# Designing a nanobody against Biomphalaria glutaredoxin-2

The target is mitochondrial glutaredoxin-2 from Biomphalaria.

Target sequence: MDNCIDIFPDELRAMGDYDKEASAPPVSKEHEFVDNLVKNNRVVVFSKSQCPHCDDSKTLLSNMGVNYKAVELDQLQEGSQVQNFLGQITNARTVPRIFIDGQCVGGNSDLKTLNSTGVLKELLKDMN

Starting nanobody, numbered sequentially along the chain: EVQLVESGGGLVQAGGSLRLSCVASGIILSRLITAWYRQPPGNERDWVATIFGSRPYYADSVKGRFTVSRDNAKNTLYLQMNSLEPEDTATYYCWDFKYNIWGQGTLVTVSS

All structures and outcomes here are computed by a structural model, so the effects are plausible predictions that no experiment has checked.

## Round 1: L32G

The starting nanobody is our first baseline. Its L32, in CDR1, rests against the target's Q103 and V105. With L32G, the design ranks worse.

Glycine makes no lasting contact and the pose shifts. The binder's Y57 gains a hydrogen bond to target D101, but its Y37 loses contact with the T117 side chain and its F97 leaves V105. Leucine probably helps seat the loop, and it stays.

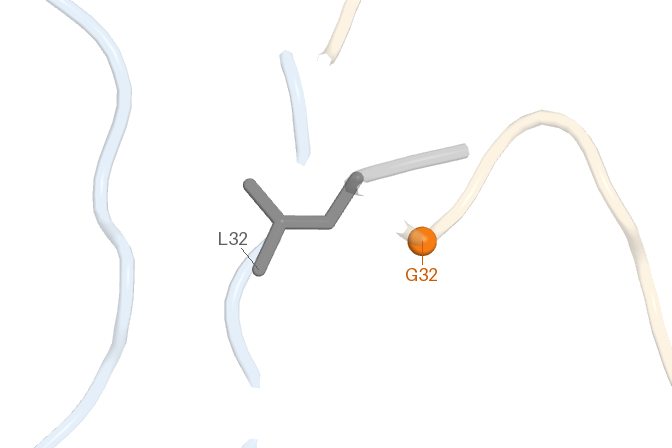
L32G with the old binder overlaid on the new pose, old side chain in gray and new residue in orange; target residues, blue in these close-ups, are too distant to appear. In every panel, a dashed line is a polar contact in that particular model; the text counts only contacts that most of the models share.

## Round 2: Y57R and N100L

In CDR2, Y57 lies against the target's L123, while N100 in CDR3 touches the target's M1. Together, Y57R and N100L rank far worse.

The model cannot place this binder reliably. Trading an aromatic ring for a charge beside a leucine could be costly, but either substitution might be responsible. Neither is kept.

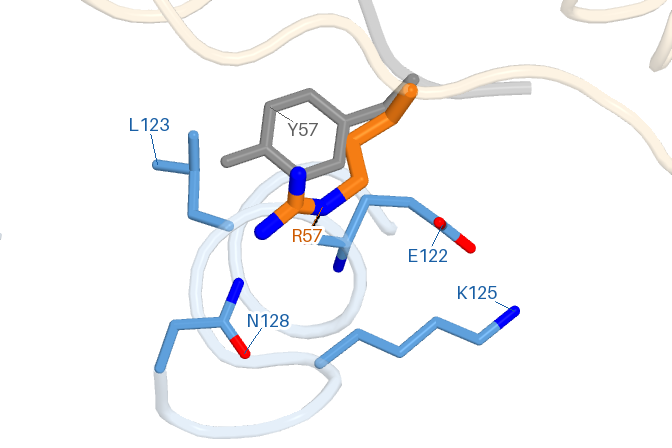
Y57R with target residues E122, L123, K125 and N128.

## Round 3: N100Q

N100Q alone lengthens the binder side chain that touches target M1 by one carbon, keeping its amide. The variant ranks far worse than the baseline.

Again there is no dependable pose. The contact with M1 hardly explains such a drop, though asparagine may support the shape of CDR3. It remains in place.

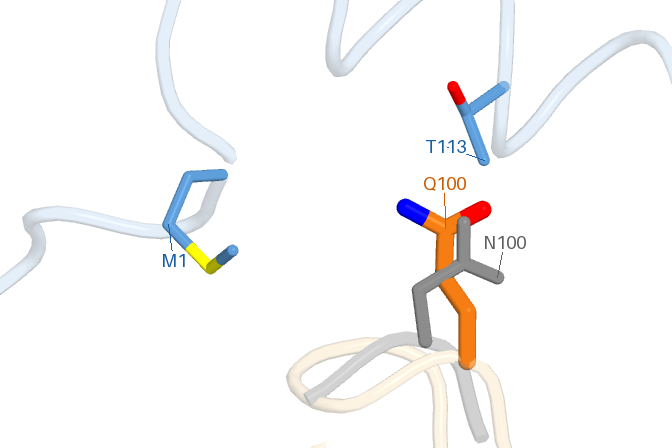
N100Q with target residues M1 and T113.

## Round 4: F52L

The binder's F52, in CDR2, contacts the target's I100, D101 and L123. Substituting leucine gives a design that ranks better, and F52L enters the baseline.

L52 sits against target I100 and Q103. The binder's T50 now reaches L123 and its Y57 hydrogen-bonds to D101, although its L32 leaves Q103 and its Y37 gives up the T117 side chain. A smaller residue that is still hydrophobic seems to let its neighbors settle closer to the target.

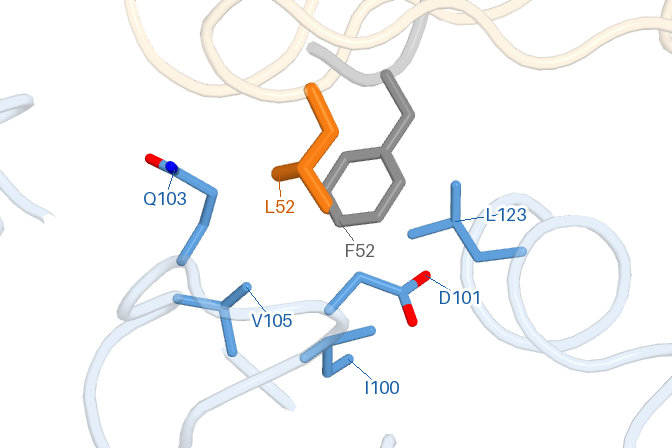
F52L with target residues I100, D101, Q103, V105 and L123.

## Round 5: F97K

F97K changes a CDR3 residue whose ring lies against D110, T113 and L114 on a target helix. The result ranks far worse.

No convincing pose emerges. Lysine could in principle pair with target D110, but a flexible, charged chain is probably a poor replacement for a flat, nonpolar ring over L114. The baseline keeps F97.

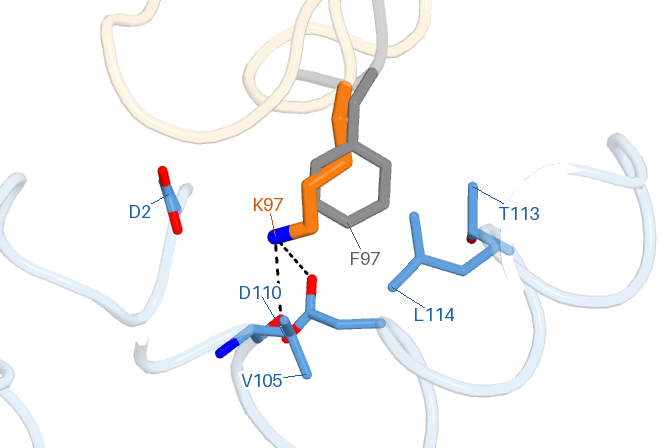
F97K with target residues D2, V105, D110, T113 and L114.

## Round 6: I33T and L52E

The binder's I33, in CDR1, touches target L114, and its L52 touches I100 and Q103. Combining I33T with L52E ranks far worse.

The binder's placement becomes uncertain. Both substitutions bring polar groups to hydrophobic contacts, where shedding water is likely to be costly. Their effects cannot be separated, and both are dropped.

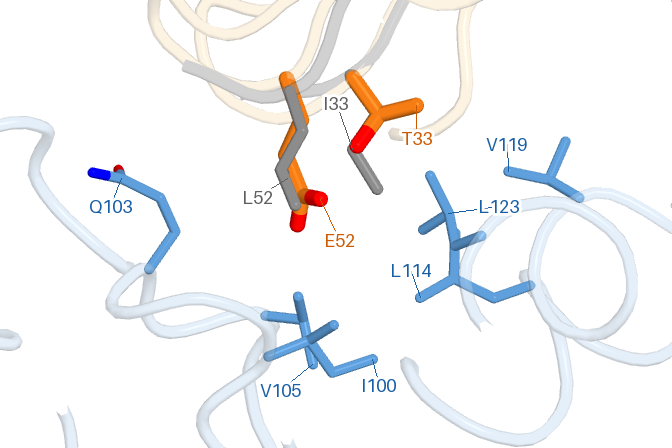
L52E and I33T, overlaid on the earlier design's pose, with target residues I100, Q103, V105, L114, V119 and L123.

## Round 7: R31S and Y57K

R31 in CDR1 forms salt bridges with the target's D6 and E11. The binder's Y57 hydrogen-bonds to D101 and leans on L123. With R31S and Y57K, the design ranks far worse.

The model finds no trustworthy arrangement. Serine cannot make salt bridges, and lysine lacks tyrosine's ring, so either loss could matter. The baseline is unchanged.

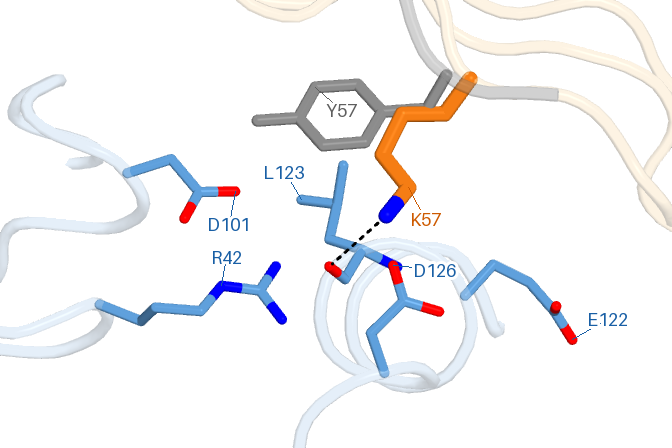
Y57K with target residues R42, D101, E122, L123 and D126.

## Round 8: I33G

I33G removes the CDR1 side chain that meets the target's L114. This design ranks worse, so isoleucine stays.

Glycine has no stable contact with the target. The binder's L52 picks up V105, but its F97 slips off T113. The likely cost is uncovered hydrophobic surface at L114, perhaps along with a looser loop.

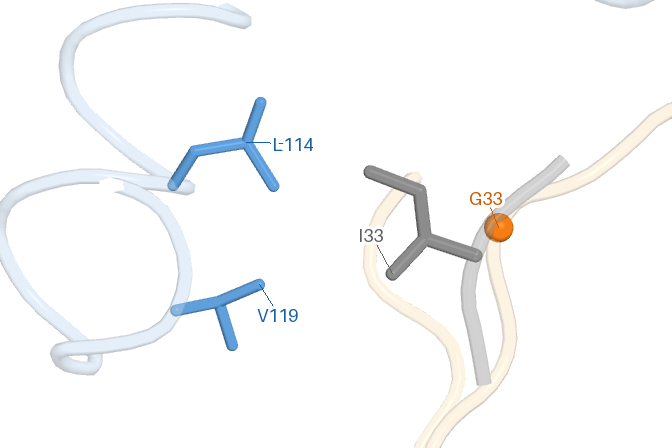
I33G with target residues L114 and V119.

## Round 9: S54F

S54 sits in CDR2 and has no persistent contact with the target. S54F ranks worse and is set aside.

Phenylalanine finds no steady partner either, so contacts do not explain the decline. An exposed hydrophobic ring may simply suit this loop less well than serine.

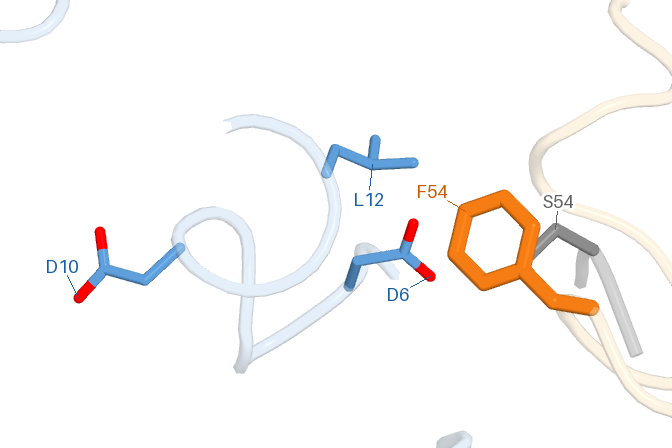
S54F with target residues D6, D10 and L12.

## Round 10: G53K and Y57W

G53 in CDR2 only grazes the target's D6 and Q103, while the binder's Y57 engages D101 and L123. The pairing of G53K and Y57W ranks far worse.

K53 reaches Q103, and W57 keeps L123 but lacks the hydrogen bond to D101. The binder's L32 and Y37 regain contact with Q103 and T117, yet its T50 leaves L123 and its L52 leaves I100 and Q103. The larger side chains may crowd CDR2, though neither can be singled out here. Both are discarded.

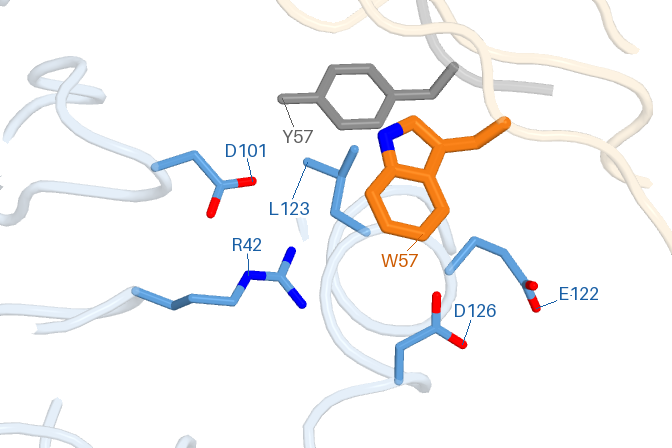
Y57W with target residues R42, D101, E122, L123 and D126.

## Round 11: T34N

The binder's T34, in CDR1, makes no regular contact with the target. Changing it to asparagine ranks better, and T34N is carried forward.

N34 makes no such contact either, leaving the gain unexplained by the interface. It might act indirectly, through the shape of the loop that holds I33.

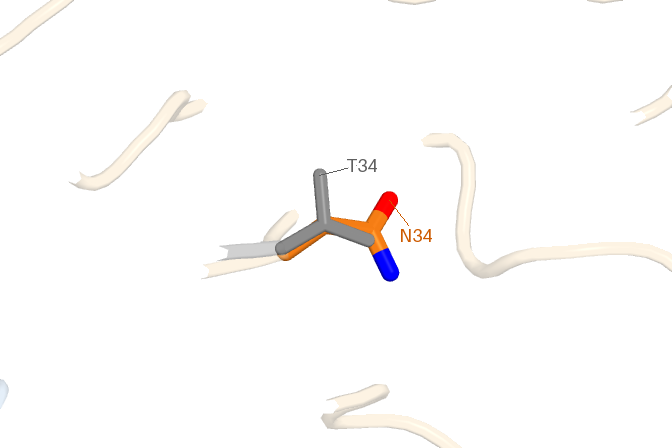
T34N, with no target residue near enough to be drawn.

## Round 12: Y57W

Y57W now comes alone, replacing the binder tyrosine that hydrogen-bonds to target D101 and rests on L123. It ranks far worse.

Tryptophan still covers L123, but the hydrogen bond disappears. The binder's L52 loses I100, and its R55 moves away from both D101 and the similarly charged R42. An aromatic ring is apparently not enough: tyrosine's size and hydroxyl both seem to suit this spot. Y57 stays, and this substitution could account for much of the drop in round 10.

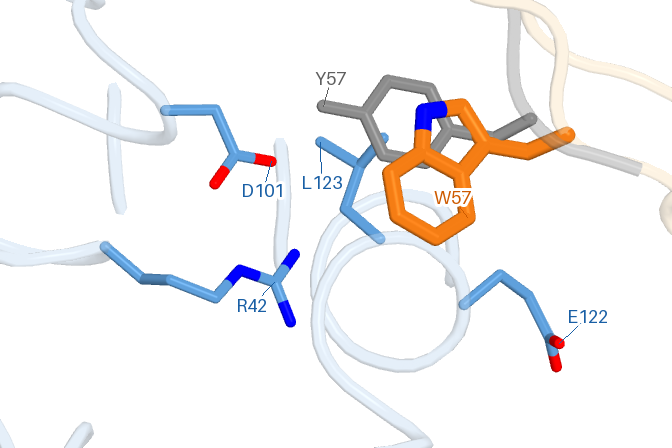
Y57W with target residues R42, D101, E122 and L123.

## Round 13: G53K and F97K

The binder's G53 brushes target Q103, and its F97 covers D110, T113 and L114. Introducing both G53K and F97K ranks far worse.

The model cannot settle on a pose. Since F97K did the same alone in round 5, this says little about lysine at position 53. Neither substitution is retained.

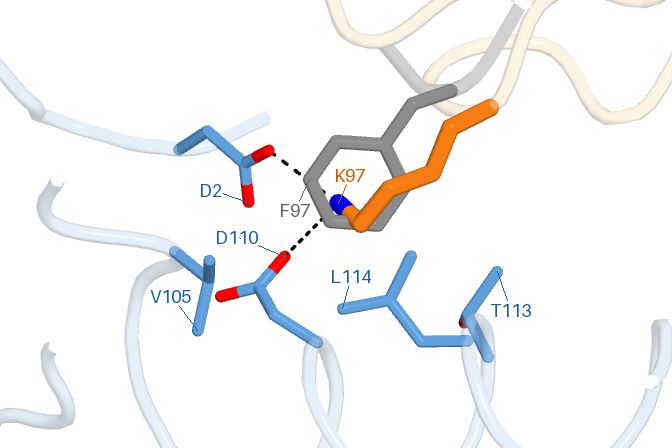
F97K with target residues D2, V105, D110, T113 and L114.

## Round 14: Y58K

At the end of CDR2, Y58 makes a backbone hydrogen bond to the target's K125. Y58K ranks about the same, and the baseline keeps tyrosine.

K58 has only a glancing contact with K125. Neither the lost bond nor the added charge has an evident cost, suggesting a tolerant position at the rim of the interface.

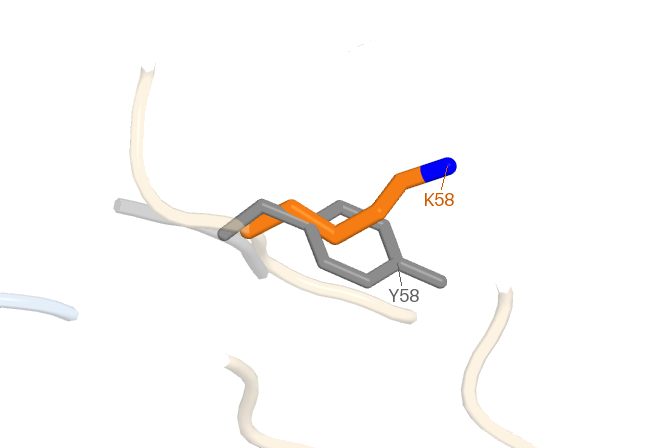
Y58K, with no target residue within drawing range.

## Round 15: F97Y

F97Y adds a hydroxyl to the binder ring that sits against target D110, T113 and L114. The variant ranks worse.

Y97 hydrogen-bonds to the backbone of target V105 and keeps D110 and L114, but loses T113. The new bond probably does not repay the cost of burying a polar group and moving the ring. Phenylalanine stays, ahead of both tyrosine and lysine.

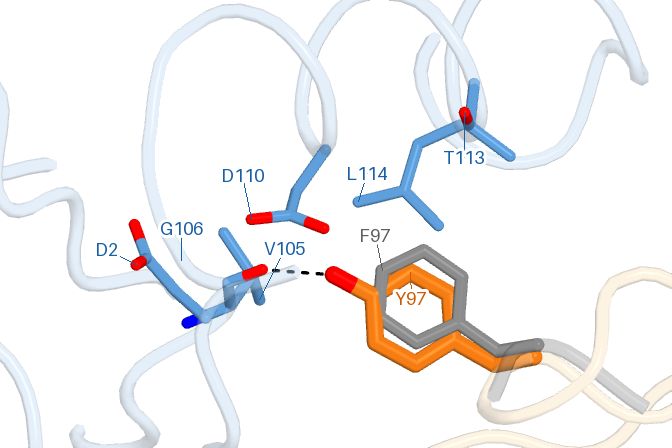
F97Y with target residues D2, V105, G106, D110, T113 and L114.

## Round 16: K98R

K98 in CDR3 touches the target's D2. With K98R, the ranking is essentially unchanged, and lysine is retained.

Arginine forms a salt bridge with D2 and also contacts target M1. These residues lie at the end of the chain, which is probably mobile and wet, so extra contacts there may be worth little.

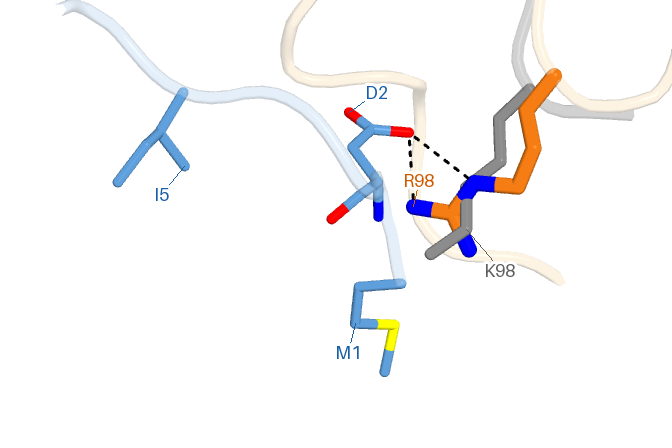
K98R with target residues M1, D2 and I5.

## Round 17: G53A and Y58R

The binder's G53 skims target Q103, and its Y58 bonds through the backbone to K125. G53A and Y58R together rank better, and both join the baseline.

A53 now rests against Q103, R58 only brushes K125, and the binder's T50 loses L123. Alanine's methyl group may fill a small gap and stiffen the loop. Neither substitution is tested alone, however, so the gain belongs to the pair.

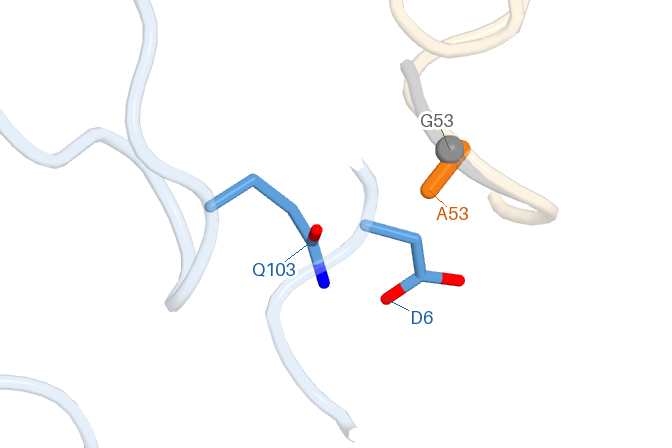
G53A with target residues D6 and Q103.

## Round 18: Y57R

In this baseline, the binder's Y57 still hydrogen-bonds to target D101 and lies against L123. On its own, Y57R ranks far worse and is not kept.

R57 forms a salt bridge with D101, but leaves L123 and brings its positive charge near the target's R42. The binder's L52 shifts from I100 to L123, and its R55 gains a hydrogen bond to the D101 backbone. Taken with the tryptophan result, this suggests the site favors a residue that serves both D101 and L123, as neutral tyrosine does.

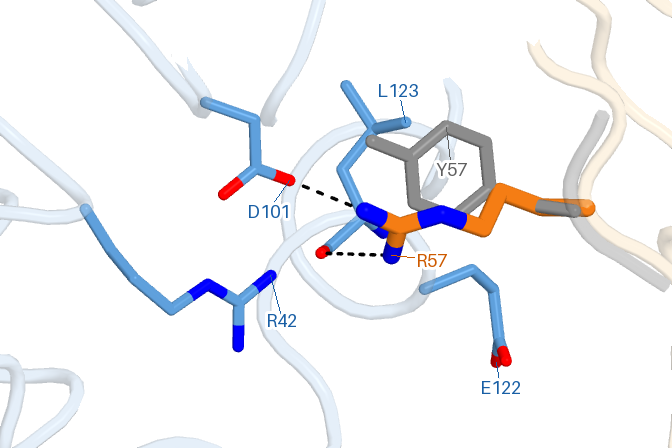
Y57R with target residues R42, D101, E122 and L123.

## The final design

The best design is the one from round 17, carrying T34N, F52L, G53A and Y58R. It ranks far better than the starting nanobody, and the model is moderately confident in its interface.

Final sequence: EVQLVESGGGLVQAGGSLRLSCVASGIILSRLINAWYRQPPGNERDWVATILASRPYRADSVKGRFTVSRDNAKNTLYLQMNSLEPEDTATYYCWDFKYNIWGQGTLVTVSS

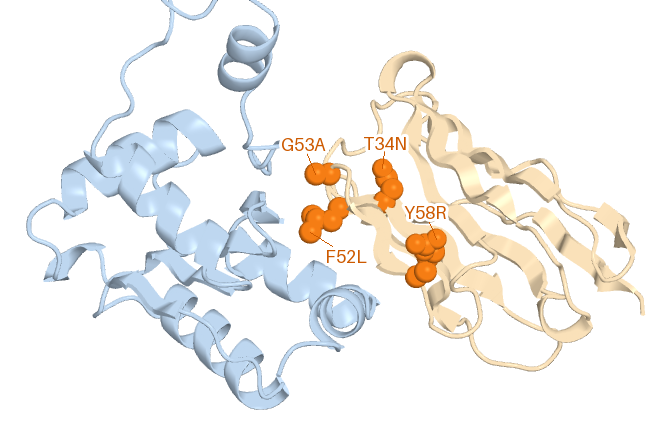
The whole final complex, with the target in pale blue, the binder in pale orange and side chains that differ from the start as orange spheres.

## What this target wants from a binder

The predictions favor hydrophobic cover for the target's helical surface. The binder's F97 lies over D110, T113 and L114, with I33 also meeting L114. The binder's W95 and framework Y37 contact T117 and V119, and its W47 meets E122, although these three positions are never varied.

In CDR2, the predictions favor tyrosine at 57, hydrogen-bonding to target D101 while covering L123. Leucine at binder position 52 suits I100 and Q103 better than the original phenylalanine. Alanine at 53 fits against Q103, though its benefit is seen only alongside R58. The binder's R55 adds a salt bridge to D101.

The model also prefers asparagine at binder positions 34 and 100, for reasons the contacts leave unclear, while 58 and 98 tolerate the basic residues tried.

The changes to avoid in the binder are glycine at 32 or 33, phenylalanine at 54, any of the tested replacements at 57, and a charge or hydroxyl at 97. On this target, a new salt bridge or hydrogen bond is not predicted to make up for disturbing a well-fitted aromatic contact.